Mutations in a minibinder designed against a Mesorhizobium SET domain protein

Target sequence: MNGAVGDRRNPVYVRNVSQKGRGVFANIPFKVGDLIERDPTWGFTSHDEQLLKRSGLFEYYFVRPTHESIENQHSGYVVFGLISMINHSQNPNSKIVWLDEDTGVWASIVALREIQVDEEITHRYANINDYPNTITFVE

Starting binder sequence: MTPFEASREALREMYARVESEDDKDLVLYAAIAVQRFFAGEPVRLSSKVRRMMRRVARAASPQYKEPYIEMLEALLAKAPDAPDPGQ

The two are predicted to dock like this:
Amino acid sequence: MNGAVGDRRNPVYVRNVSQKGRGVFANIPFKVGDLIERDPTWGFTSHDEQLLKRSGLFEYYFVRPTHESIENQHSGYVVFGLISMINHSQNPNSKIVWLDEDTGVWASIVALREIQVDEEITHRYANINDYPNTITFVE
Amino acid sequence: MTPFEASREALREMYARVESEDDKDLVLYAAIAVQRFFAGEPVRLSSKVRRMMRRVARAASPQYKEPYIEMLEALLAKAPDAPDPGQ
Repeated sequence: MNGAVGDRRNPVYVRNVSQKGRGVFANIPFKVGDLIERDPTWGFTSHDEQLLKRSGLFEYYFVRPTHESIENQHSGYVVFGLISMINHSQNPNSKIVWLDEDTGVWASIVALREIQVDEEITHRYANINDYPNTITFVE
Repeated sequence: MTPFEASREALREMYARVESEDDKDLVLYAAIAVQRFFAGEPVRLSSKVRRMMRRVARAASPQYKEPYIEMLEALLAKAPDAPDPGQ
């Protein structure tokens, strides 16, 4: 490891991934079922979706599976925390689990398999609109 | 092994055992609840999650079973009900 870890007491850290932008990496080992991070969200409706899509800050919004939602009025969520920087993979090592709470909708990222220190944390988009080119990445 | 570690292991065993995506999700909800409980945070549990947590107690390997049950009894005594999705 080249010393990319900024705070070794945190469970995850952010690093540049060549020309792919930023990614989130394990700072400790995780096992299946471990909660990696839990972040608050802000839900937006279809009224706001076009504005968010034109913003560079909101290209990483998340779509929640409809069968998991108590309310249907939000077309997507902005996640306030490191989950928002987690990259997509076709074979992910983690999954976003959504929780409806008195304080709003929360996103949690949970390990699906063993994750070693310095391994990138990845998830899979849960909707049919997950196009690889909706987020600009360098391959 | 601490009660937290034993509880995580019991939940991991169940995750590997269940086959449906719904059951896998319930185990993940249970895992979040356990971690929040040990962090001293409020925990609300739906009926489905409560049932899965009791199923874990029945299926857990001997070395995890008693610490997990002790944790579960403490958690259930404090956790208010939450609605299941779609109720």

The target is a SET domain-containing protein, or possibly one domain of it, from an unclassified Mesorhizobium. The site combines a hydrophobic strand surface (V97, L99, V110) with a loop running from K31 to L35, and is bordered by R38, K95 and the acidic D100 to D102. The 87-residue binder sets its second helix against the strands and its first beside the loop. All structures and binding changes described here come from computation on predicted interfaces, and none is measured. Each mutant is compared with the parent sequence, the best design up to that point. Mutations always refer to the binder.

The first mutant combines D25->Q and P85->N, and its predicted binding is weaker. In the parent, D25 on the second helix forms a salt bridge with target K95, while P85, in the tail, only grazes target H67. Glutamine lacks the charge for that bridge, a possible cause, but the mutant cannot be placed reliably on the target.

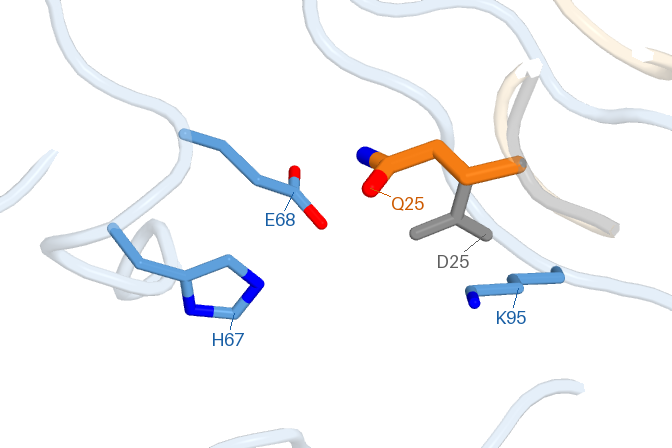
D25->Q overlaid on the parent pose near target H67, E68 and K95, with the old side chain gray, the new one orange and target residues blue. Only one of the repeated predictions is pictured each time, with dashes for its possible hydrogen bonds; the description keeps to bonds found in a majority of the models.

I32->T with Q35->W lowers predicted affinity. Binder I32 rests on target V97, L99, S108 and V110, and binder Q35 lies against target L35. Threonine offers the strands less hydrophobic surface, and tryptophan may crowd the loop, although no dependable binding mode emerges to test either idea.

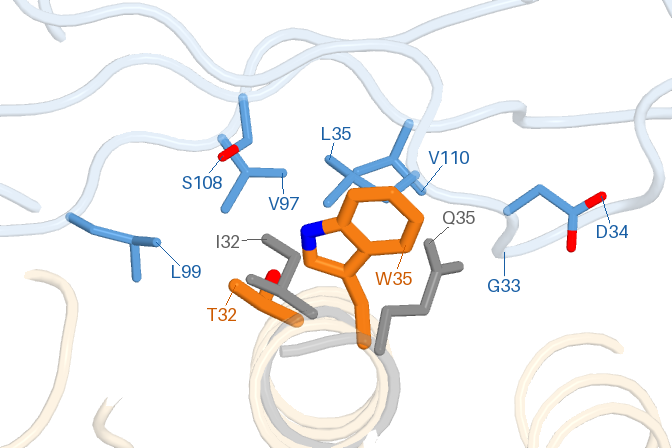
I32->T and Q35->W overlaid on the parent pose, with target L35, V97, L99 and V110.

With A31->S, predicted binding is much stronger. The alanine, on the second helix, makes only marginal contact with target G33, whereas serine sits against it and hydrogen bonds to its backbone. Glycine leaves the main chain accessible, and a small hydroxyl appears well suited to reaching it. This mutant becomes the parent sequence.

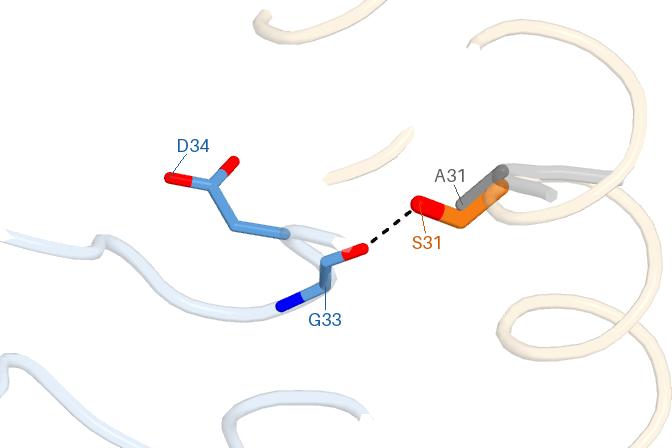
A31->S beside target G33 and D34.

Pairing E9->K with S31->V is expected to hurt greatly, and the model finds no convincing placement. Valine cannot make the serine's hydrogen bond to target G33 and is branched close to the backbone. Lysine also brings a positive charge near target K31, which E9 brushes in the parent, so both mutations may contribute.

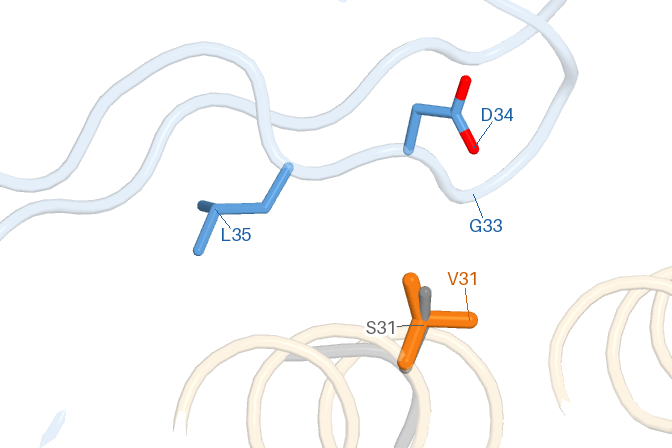
S31->V overlaid on the parent pose, with target G33, D34 and L35.

For A39->L with R44->E, predicted affinity is lower. Neither side chain at 39 has a stable target contact. R44, in the loop after the second helix, forms a salt bridge with target D102. Glutamate touches target E101 and hydrogen bonds to the D102 backbone, but puts like charges together, which probably outweighs those contacts. Binder P83 also loses contact with target I70.

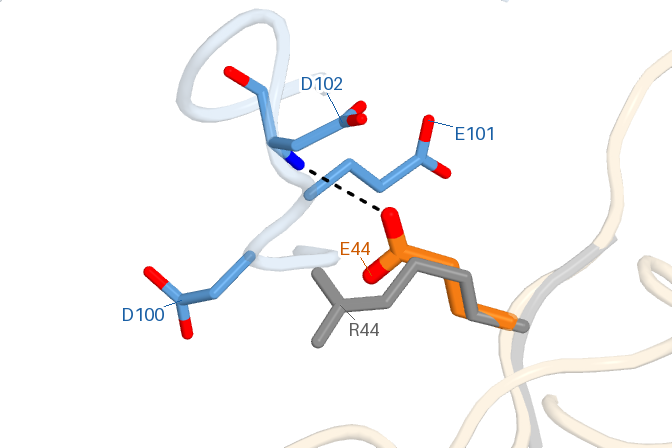
R44->E with target D100, E101 and D102.

The mutant carrying R36->M and P80->K has stronger predicted binding. R36, on the second helix, bridges to target E101 but lies against the like-charged target R38. Methionine keeps the R38 contact without the repulsion, and binder E41 now forms a salt bridge with R38. K80, replacing a proline with no lasting contact, pairs with target D102, while binder R44 shifts from D102 to the backbone of target D100. Binder I32 loses contact with target L99. Better charge matching plausibly explains the gain, though the mutations cannot be credited separately. Both are carried forward.

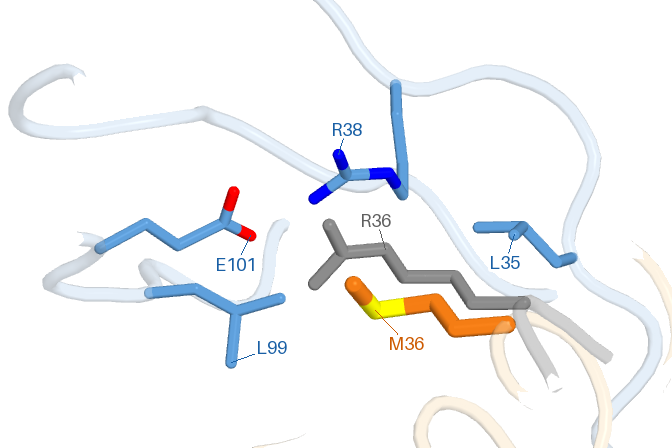
R36->M among target L35, R38, L99 and E101.

Predicted affinity is far lower for D25->V with L28->V, and the binding mode becomes uncertain. The first mutation removes the charge that pairs with target K95. The second shortens a leucine on the same helix that reaches target V110, perhaps leaving a gap.

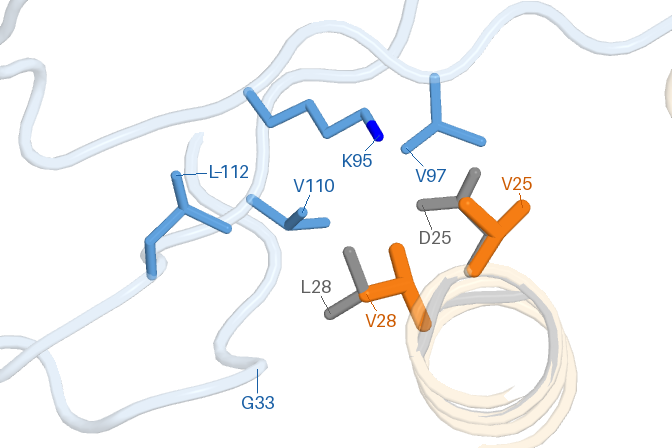
L28->V and D25->V overlaid on the parent pose, with target K95, V97 and V110.

R44->K leaves predicted binding essentially unchanged. The arginine's hydrogen bond to the backbone of target D100 gives way to a lysine salt bridge with target D102, apparently an even exchange beside this acidic loop. The parent keeps R44.

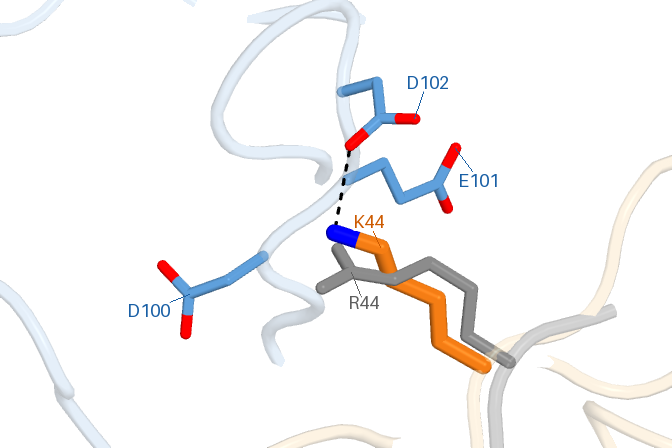
R44->K beside target D100, E101 and D102.

Together, R8->Y and E41->A make predicted binding much weaker. The mutations remove the charges behind the salt bridges from R8, on the first helix, to target D34 and from E41 to target R38. With no trustworthy model of the complex, their shares of the loss are unknown.

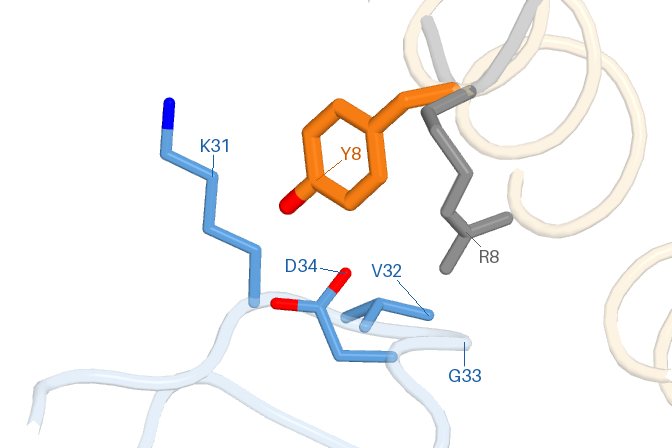
R8->Y overlaid on the parent pose, with target K31 to D34.

M36->Y with E41->K is expected to hurt substantially. Where methionine lies against target R38, tyrosine hydrogen bonds to R38 and E101 and leans on the latter, but K41 turns the salt bridge with R38 into a repulsion. Binder I32 regains target L99 and binder R44 regains target D102, while binder L28 loses target V110. The new contacts evidently fail to compensate for the charge reversal, the bulkier ring, or both.

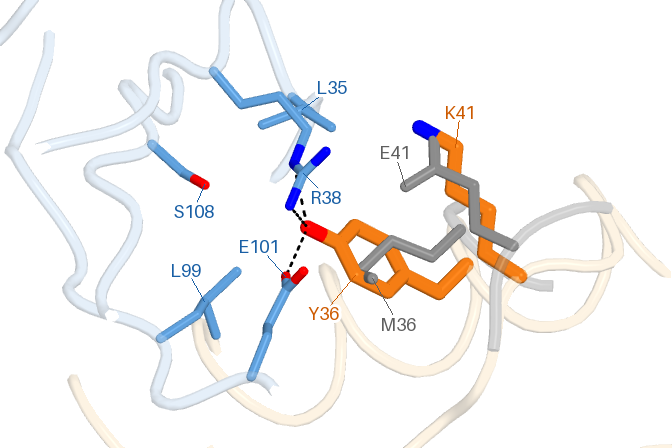
M36->Y and E41->K with target R38, L99 and E101.

When M36->Y is combined with E5->N, predicted affinity is much lower, and the binder has no well-defined position. E41 is intact here and E5 has no stable target contact in the parent. Suspicion therefore falls on tyrosine as a poor substitute for flexible methionine beside target R38, although it is never tested alone.

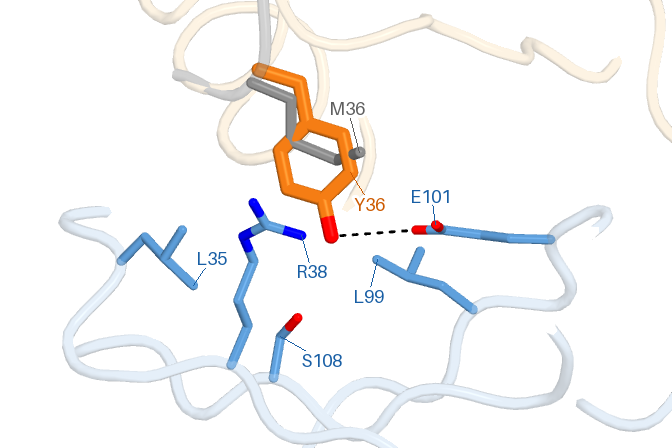
M36->Y with target L35, R38, L99 and E101.

R8->E with Y29->M gives weaker predicted binding. E8 gives up the salt bridge to target D34 and merely skims target G33. On the second helix, Y29 covers target V97 and L99, whereas methionine reaches only V97. Reduced hydrophobic cover and an acid near D34 are both plausible costs.

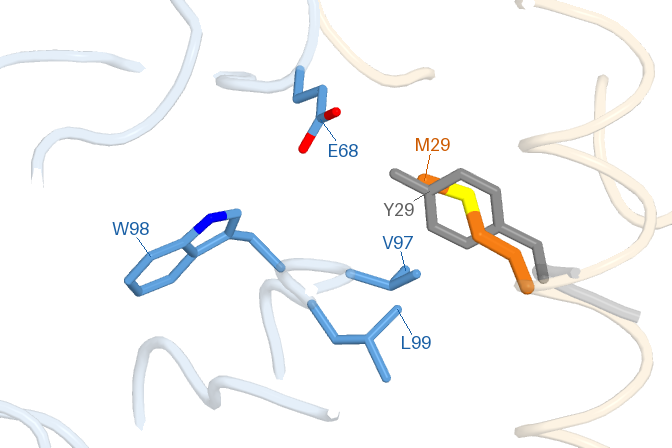
Y29->M with target V97, W98 and L99.

Predicted affinity is higher with R8->M and R44->K. Lysine again trades the backbone bond at target D100 for a salt bridge with target D102. Methionine loses the bridge to target D34 and touches G33 and D34 only lightly. Since R44->K alone is neutral, the gain points to M8 or to the combination, but the contacts do not explain it. This mutant becomes the parent sequence.

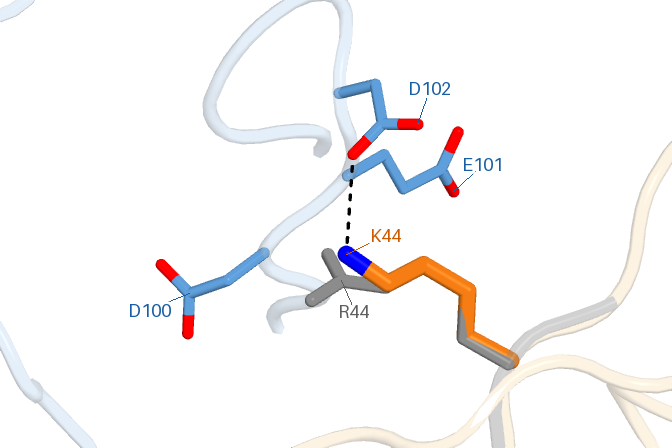
R44->K near target D100, E101 and D102.

Introducing Y29->R and R58->E makes predicted binding far weaker, with no credible docking geometry. The parent's tyrosine lies over target V97 and L99 and hydrogen bonds to the backbone of target W98, while R58, on the third helix, has no persistent contact. Exchanging the ring for a charge over hydrophobic strands is the likelier cause.

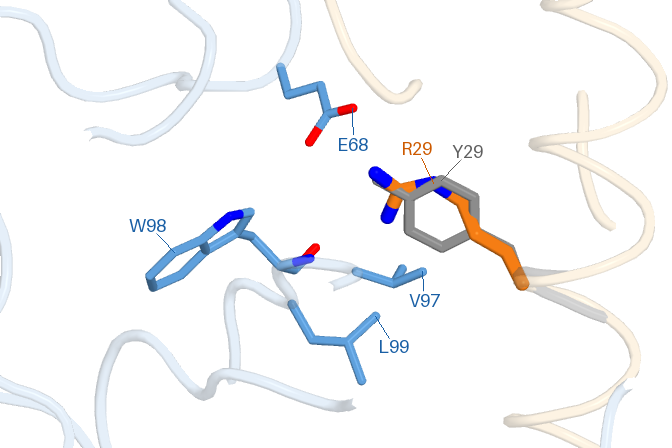
Y29->R overlaid on the parent pose, with target V97, W98 and L99.

M14->E with Q63->E makes little difference to predicted affinity. These positions, on the first and fourth helices, have no sustained contact with the target before or after mutation, which presumably explains the tolerance. The parent is retained.

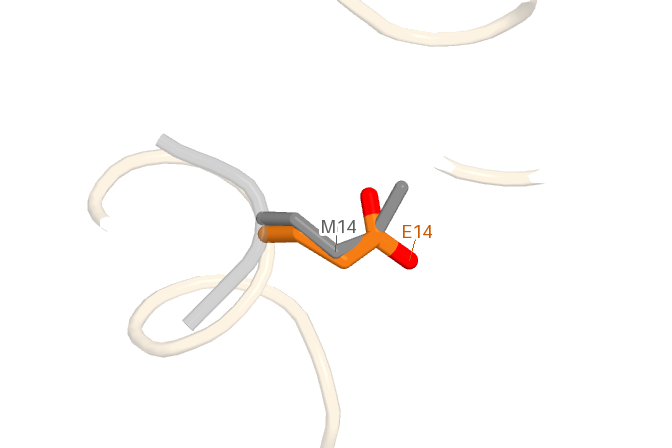
M14->E, with no target residue close enough to draw.

The mutant with D25->W and M36->N is predicted to bind much more weakly and cannot be positioned with confidence. Tryptophan puts a large neutral ring where aspartate pairs with target K95, and asparagine is shorter and more polar than the methionine against target R38. Either could be responsible.

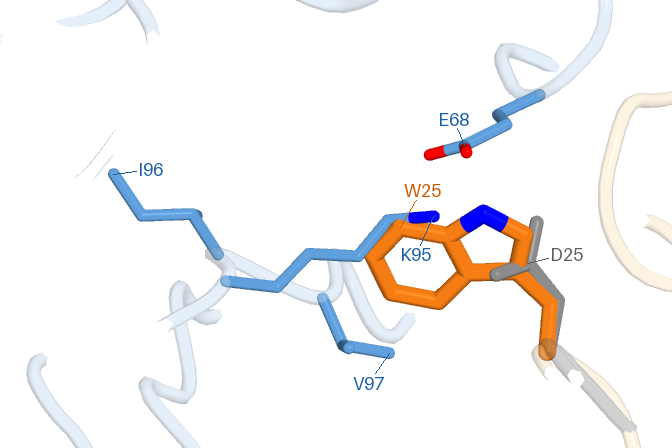
D25->W overlaid on the parent pose, with target E68, K95 and V97.

A59->D is expected neither to help nor to hurt. Neither residue at this third-helix position engages the target consistently, so the added charge seems to matter little. It is not carried forward.

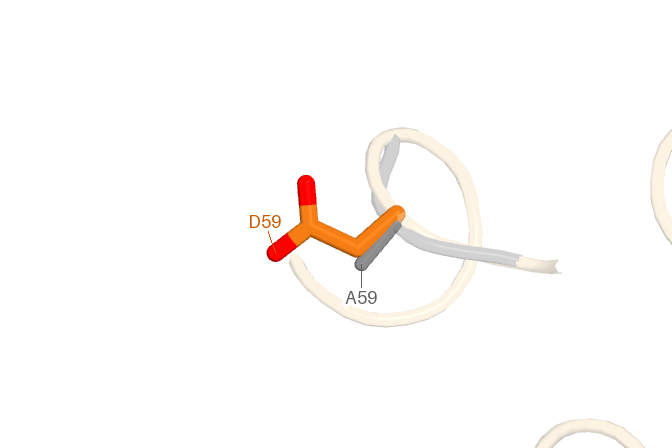
A59->D, with no target residue within drawing range.

With L28->Y, predicted affinity falls sharply. Leucine sits against target V110, and the tyrosine mutant yields no reliable complex. As this is the only mutation, position 28 itself is sensitive, probably because a larger, rigid ring with a hydroxyl does not fit the space.

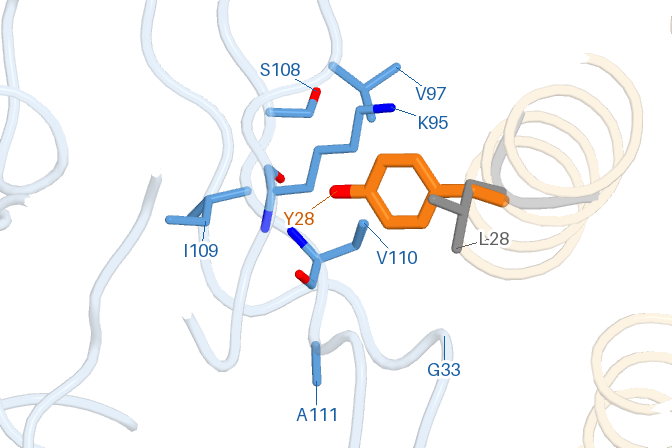
L28->Y overlaid on the parent pose, with target G33, K95, V97 and V110.

Combining M8->L and D25->E weakens predicted binding. Leucine keeps only a faint contact with target D34. Glutamate hydrogen bonds to target H67, but loses the aspartate's salt bridge to target K95 and remains near the like-charged target E68. Side-chain length may thus matter as well as charge, although L8 could share the cost.

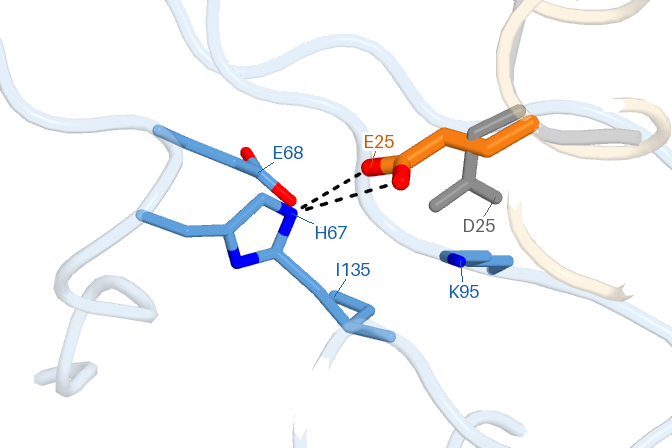
D25->E with target H67, E68 and K95.

The best design carries R8->M, A31->S, R36->M, R44->K and P80->K. Its predicted binding is much stronger than that of the starting binder, and its interface is modelled with confidence.

Final binder sequence: MTPFEASMEALREMYARVESEDDKDLVLYASIAVQMFFAGEPVKLSSKVRRMMRRVARAASPQYKEPYIEMLEALLAKAKDAPDPGQ

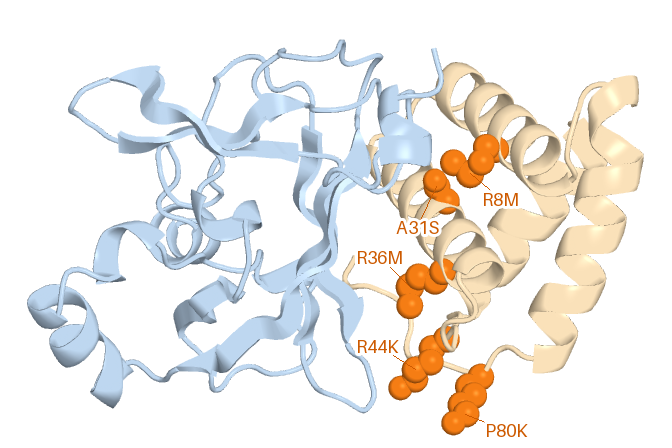
The final complex, with the target pale blue, the binder pale orange and side chains that differ from the start as orange spheres.

Against this target, the predictions favor a hydrophobic helix face over the strands. Binder L28 and I32 supply aliphatic side chains for target V110 and V97, and Y29 supplies a ring for target V97 and L99 with a hydrogen bond to the W98 backbone. Beside them, a small hydroxyl at binder position 31, bonded to the backbone of target G33, gives the clearest single gain. Binder Q35 also hydrogen bonds to that loop, while R12 and Y15 hold target V32 and R12 pairs with target D34, though these last two binder positions are untested.

Around this core, the predictions favor complementary charge: aspartate at binder position 25 for target K95, glutamate at 41 for target R38, and a basic residue at 44 for the acidic loop around target D102. The best design has neutral, flexible methionine at 36 and at 8; K80 accompanies the former but has no steady contact in the final model. The clearest thing to avoid is tyrosine at 28. Evidence from paired mutations also argues against replacing D25, Y29 or S31, shrinking L28 or I32, placing tyrosine at 36, and reversing the charge at 41 or 44.